Mutating a minibinder against a phenylalanine-tRNA ligase domain

The target is the FDX-ACB domain of the phenylalanine-tRNA ligase beta subunit from Clostridium tetani.

Target sequence: PKFPAVDRDMALLVDDEVLVQDIESIIRNKGGKILEDVKLFDVYKGAQIPEGKKSVAYSIVYRMPNRTLTDAEVNKVHDKIVRTLENNLGAELR

Starting binder sequence: QERYEVEAEAEPGIVIEAIWPWRSRGRVNLILSFRDADGRRVDYDAANPEVLANIGITVRVRPR

Every structure and binding outcome here comes from prediction, and nothing is measured.

We begin with Arg25→Lys/Ile31→Trp, using the starting binder as our template. Arg25 forms a salt bridge with target Glu17, while Ile31, on the binder's third strand, rests against target Val20, Val43 and Lys54. The variant is predicted to be strongly deleterious, with no reliable binding pose. Lysine keeps the charge, so the likelier culprit is tryptophan's bulk.

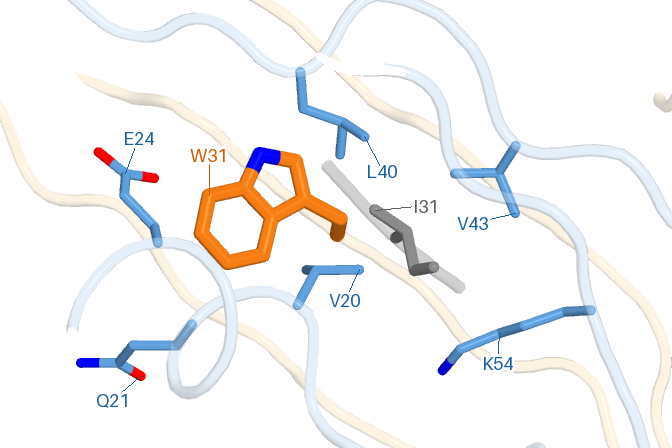
Ile31→Trp, with the old side chain in gray, the new in orange, and target residues, including Val20, Val43 and Lys54, in blue. These views use one predicted model apiece and draw its polar contacts as dashes; the discussion ignores those that don't recur across predictions.

Ile31→Phe/Asp43→Tyr changes the same isoleucine and a fourth-strand aspartate, which touches target Leu40 and lies near the like charge of target Glu24. It comes out far behind in the prediction, and the binder cannot be placed with confidence. Two added rings may cost more in crowding than they recover in lost repulsion.

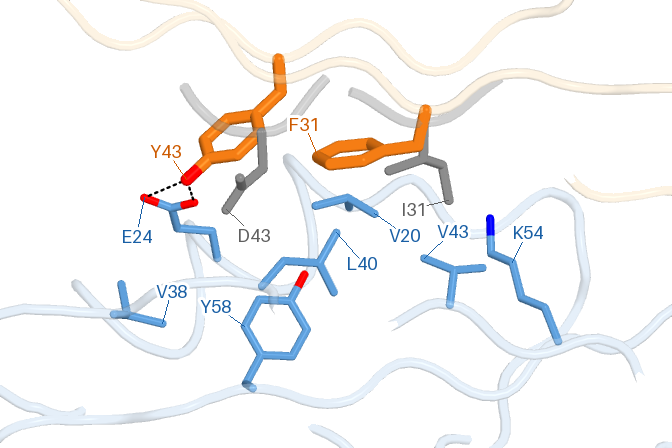
Ile31→Phe/Asp43→Tyr among target Val20, Glu24, Leu40 and Val43.

Now take Trp22→Asp/Asp43→Leu. Trp22, on the second strand, lies against target Val43, Lys45 and Lys54. This pair is computed to be highly unfavorable and yields no dependable complex. Aspartate might complement the lysines' charge, but it probably cannot replace a ring covering their carbon chains.

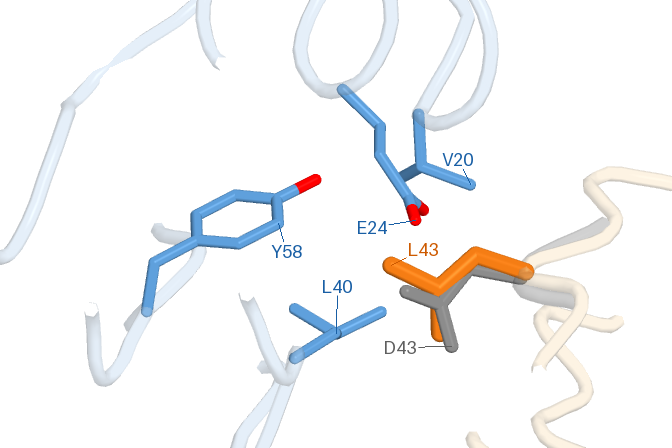
Asp43→Leu, laid onto the template's pose, near target Glu24 and Leu40.

Trp20→Gln/Trp22→Asp/Arg41→Asp brings in two more binder positions. Trp20 spans target Leu40, Phe41, Asp42 and Val43, and Arg41 pairs with target Asp37 while leaning on Lys39. The variant is expected to reduce affinity sharply, and no credible pose emerges. Losing both rings and setting an acid beside target Asp37 could each contribute.

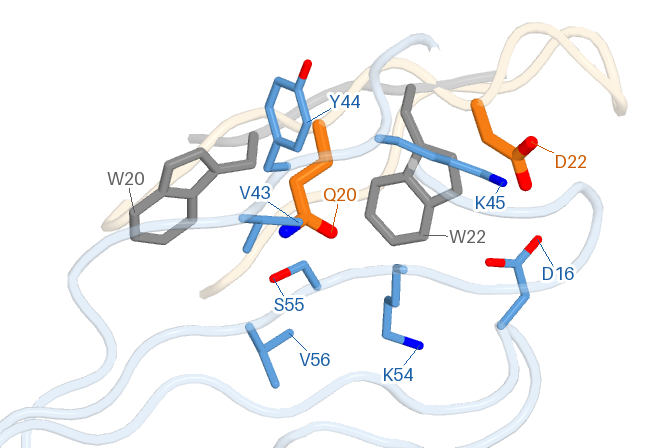
Trp20→Gln/Trp22→Asp, laid onto the template's pose, near target Val43, Lys45 and Lys54.

In Gln1→Leu/Ile31→Phe/Arg41→Tyr, the newly varied position is the binder's N-terminus, which only grazes target residues Val43 to Gly46. The prediction puts this variant far behind, with its placement uncertain. Since Gln1 makes so little contact, crowding at binder position 31 or loss of the arginine's salt bridge seems the likelier cause.

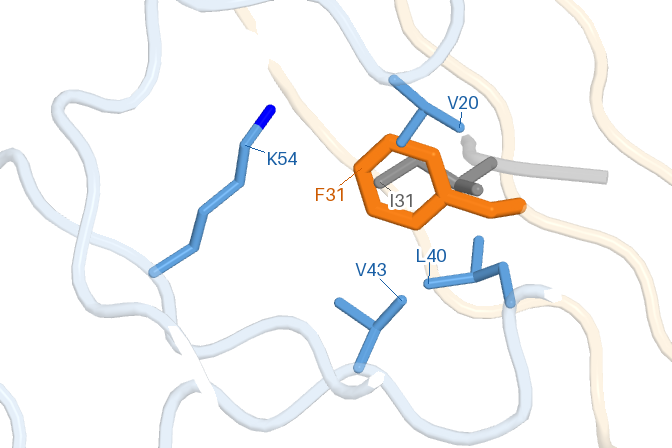
Ile31→Phe beside target Val20, Leu40, Val43 and Lys54.

Next is Arg23→Pro/Arg25→Asn/Ile31→Val. Arg23 brushes target Lys45, Arg25 pairs with target Glu17, and Ile31 covers the target's two valines and Lys54. The result is computed to be unfavorable, though less severely. Pro23 still brushes the lysine, Asn25 has no lasting partner, and Val31 keeps the valines but no longer reaches target Lys54. Those losses plausibly explain the drop, although proline may also strain the strand.

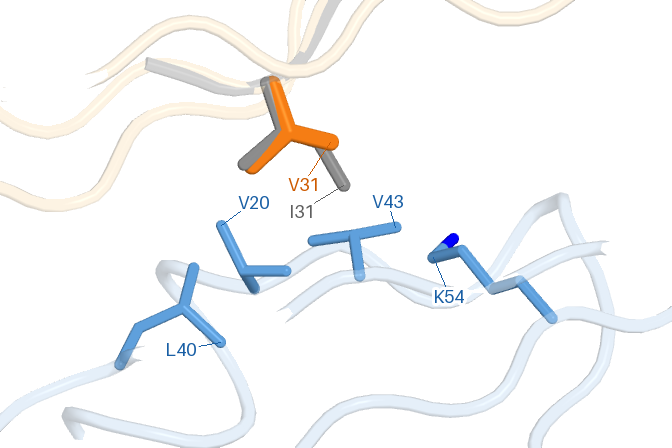
Ile31→Val beside target Val20, Leu40, Val43 and Lys54.

Gln1→Arg/Arg25→Glu alters the lightly engaged N-terminus and reverses the charge facing target Glu17. It is predicted to be severely deleterious, leaving no trustworthy pose. Repulsion between the two glutamates is the natural inference, though that mutation is not tested alone.

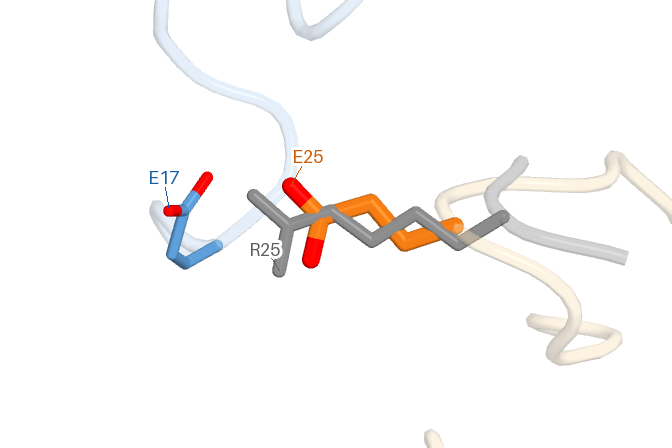
Arg25→Glu with target Glu17.

With Trp20→Gln/Ile31→Ala/Asp43→Leu, we change one residue on each of three strands, which together cover the area around target Val20, Leu40 and Val43. The variant falls far behind in the prediction and has no well-defined docking. Whatever leucine offers, it apparently cannot repay the nonpolar surface removed at the other two sites.

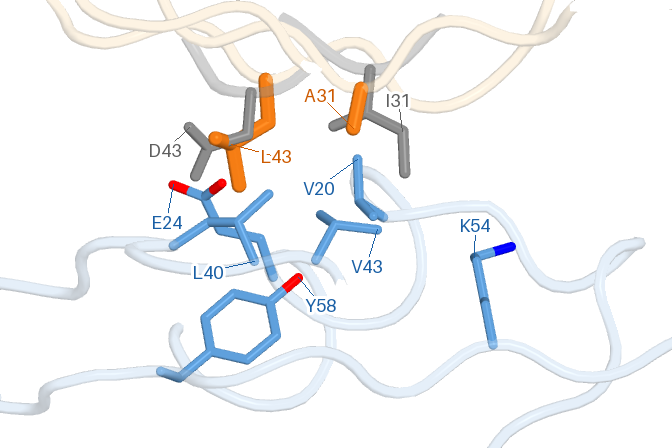
Ile31→Ala/Asp43→Leu, laid onto the template's pose, near target Val20, Glu24 and Leu40.

Consider Ile31→Leu/Asp45→Asn. Asp45, on the fourth strand, touches target Leu19, hydrogen bonds through its backbone to target Gln21, and forms a salt bridge with target Lys54. The pair is expected to reduce affinity greatly, and the binding geometry is unresolved. Both mutations preserve size, which suggests that the aspartate's charge, the isoleucine's branching, or both matter.

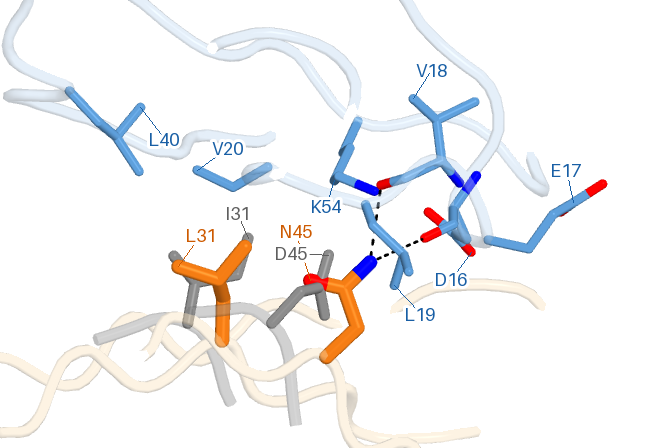
Ile31→Leu/Asp45→Asn among target Leu19, Val20 and Lys54.

Trp22→Phe/Asn29→Trp changes the ring over target Val43, Lys45 and Lys54, along with a third-strand residue that has no regular contact. It is predicted to be beneficial and becomes the template. Phe22 keeps both lysines but gives up the valine, Trp29 lies against target Asp16 and Glu17, and binder Arg41 gains a hydrogen bond to the backbone of target Val38. The new tryptophan may widen the interface while phenylalanine does most of the old one's job.

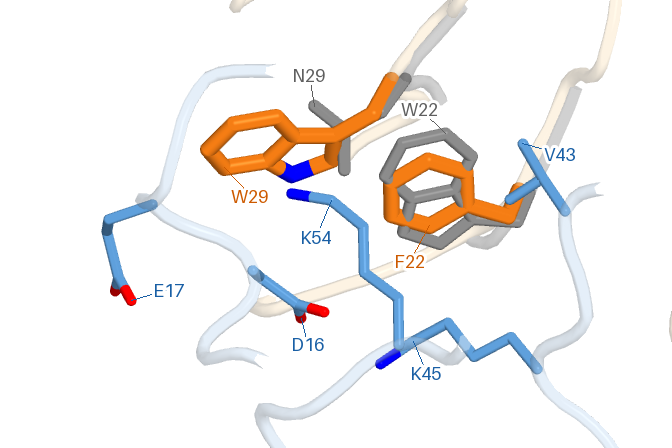
Trp22→Phe/Asn29→Trp with target Asp16, Glu17, Val43, Lys45 and Lys54.

On this template, Arg23→Gln/Ile31→Asn/Arg41→Trp replaces a glancing contact with target Lys45, the packing on target Val20, Val43 and Lys54, and the arginine engaging target Val38 and Lys39. It is computed to be very unfavorable, without a convincing pose. A polar asparagine facing two valines is one likely cost, and the lost arginine may be another.

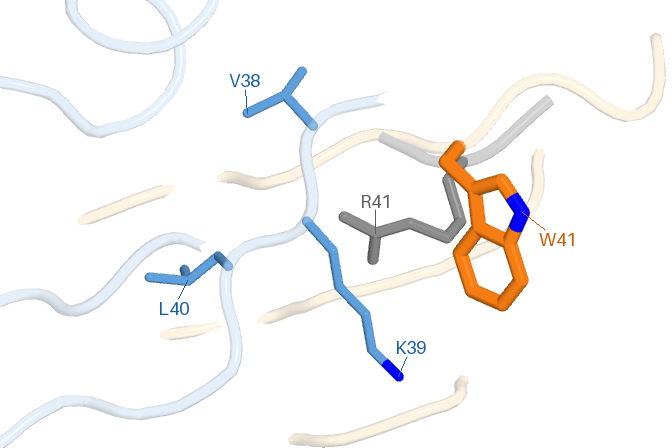
Arg41→Trp, laid onto the template's pose, near target Val38, Lys39 and Leu40.

Ser24→Asn/Arg41→Tyr changes that arginine together with a second-strand serine that hydrogen bonds to target Asp16. It comes out far behind in the prediction, although a pose survives. Asn24 touches the aspartate without the hydrogen bond, and Tyr41 contacts target Val38 and Lys39 and bonds to the backbone of target Leu40. Binder Asp43 and Asp45 gain contacts with target Val20, but Asp45 loses its salt bridge to target Lys54. The lost polar pairings seem to outweigh the gains.

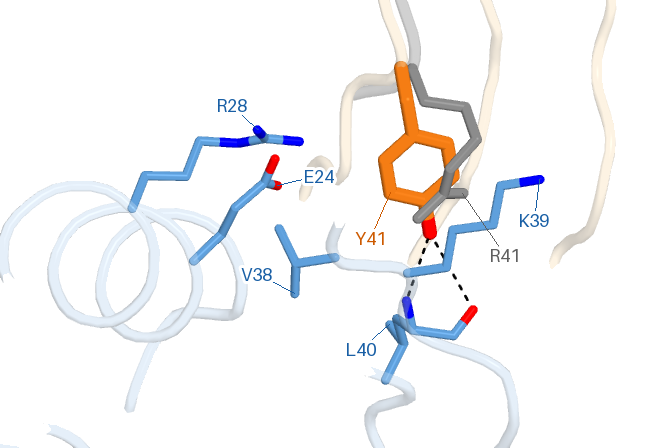
Arg41→Tyr among target Glu24, Arg28, Val38, Lys39 and Leu40.

Arg25→Lys/Asp43→Ser revisits the partner of target Glu17 and the aspartate that bonds to the backbone of target Leu40, close to Glu24. It is expected to enhance affinity, and both mutations enter the template. Lys25 keeps the salt bridge, while Ser43 nestles against target Val20 and Leu40 and hydrogen bonds to target Glu24 through both backbone and side chain. Elsewhere, binder Phe22 reaches target Asp16, and binder Arg41 loses its bond to target Val38. Turning repulsion into hydrogen bonding is the likeliest source of the gain.

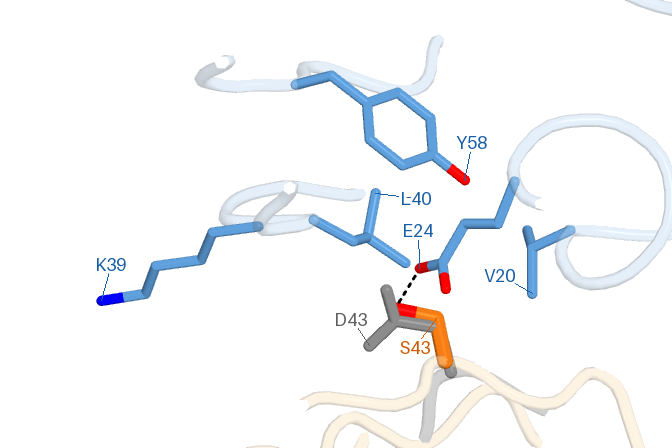
Asp43→Ser with target Val20, Glu24 and Leu40.

Trp20→Gln/Phe22→Glu/Ser43→Lys replaces that serine and both second-strand rings, which cover target Leu40 through Val43, Asp16, Lys45 and Lys54. The variant is predicted to be strongly deleterious, with no reliable placement. The new charges look complementary to the target, but they probably cannot make up for the aromatic packing.

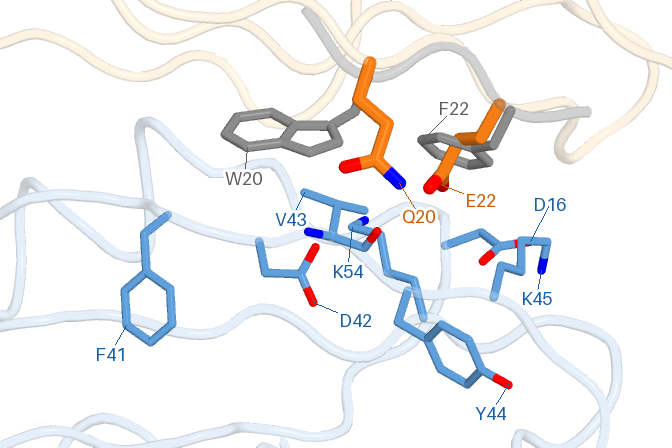
Trp20→Gln/Phe22→Glu, laid onto the template's pose, near target Phe41, Val43, Lys45 and Lys54.

In Trp20→Ile/Ser24→Arg, we exchange the ring along target Leu40 through Val43 and the hydrogen bond partner of target Asp16. This is computed to be highly unfavorable, and the complex is poorly defined. Isoleucine may be too small to span that strand, or arginine too long for the serine's place.

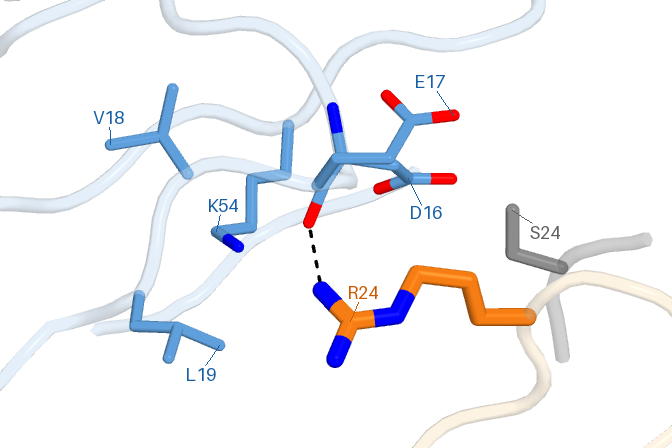
Ser24→Arg near target Asp16, Glu17 and Lys54.

Pro21→Val/Arg23→Leu/Ala47→Val involves two second-strand residues and one in a loop, whose only contact is Arg23 skimming target Lys45. It comes out ahead in the prediction and is kept. Val47 now meets target Leu19, Leu23 still skims the lysine, and Val21 has no consistent contact. Binder Phe22 trades target Asp16 for Val43, and binder Trp29 settles against target Asp16 and Glu17, while binder Ser24 keeps only its hydrogen bond. The added nonpolar contact may help, as may removing proline from a strand, but we cannot separate the effects.

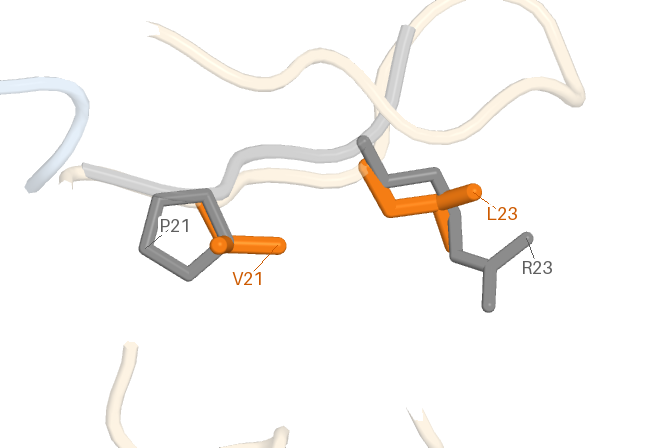
Pro21→Val/Arg23→Leu, with no target residue close enough to be drawn.

That variant is the best overall, far ahead of the start in the prediction and with a confidently modelled interface. It carries Pro21→Val/Trp22→Phe/Arg23→Leu/Arg25→Lys/Asn29→Trp/Asp43→Ser/Ala47→Val.

Final binder sequence: QERYEVEAEAEPGIVIEAIWVFLSKGRVWLILSFRDADGRRVSYDAVNPEVLANIGITVRVRPR

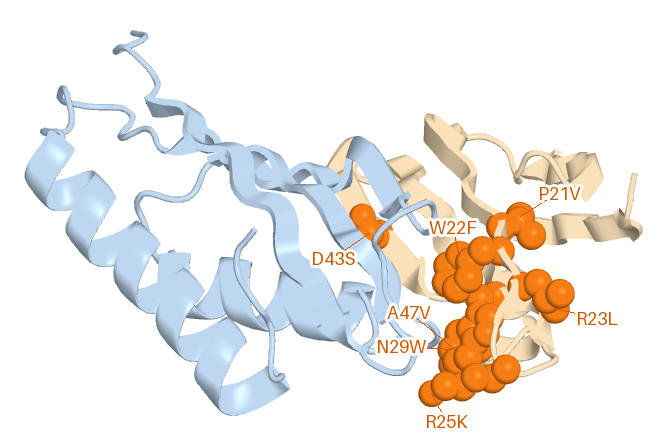
The whole final complex, with the target pale blue, the binder pale orange, and side chains that differ from the start as orange spheres.

So what does this target want? Since every mutation comes in company, the rules are inferences. The predictions favor a nonpolar center, with binder Trp20 along target Leu40 through Val43, an aromatic ring at binder position 22 against target Lys45 and Lys54, and binder Ile31 on target Val20 and Val43. They also favor designs that extend the packing, with Trp29 over target Asp16 and Glu17 and Val47 on target Leu19.

Around that center, they favor matched polar partners on the binder: Ser24 for target Asp16, lysine or arginine at 25 for target Glu17, Arg41 for target Asp37, a small neutral serine at 43 for target Glu24, and Asp45 for target Lys54. They disfavor designs that strip the rings from binder positions 20 and 22, set acids opposite the target's acids, or put large side chains at binder position 43. And every variant that replaces binder Ile31, whether with something larger, smaller, polar or merely differently branched, is predicted to fall behind.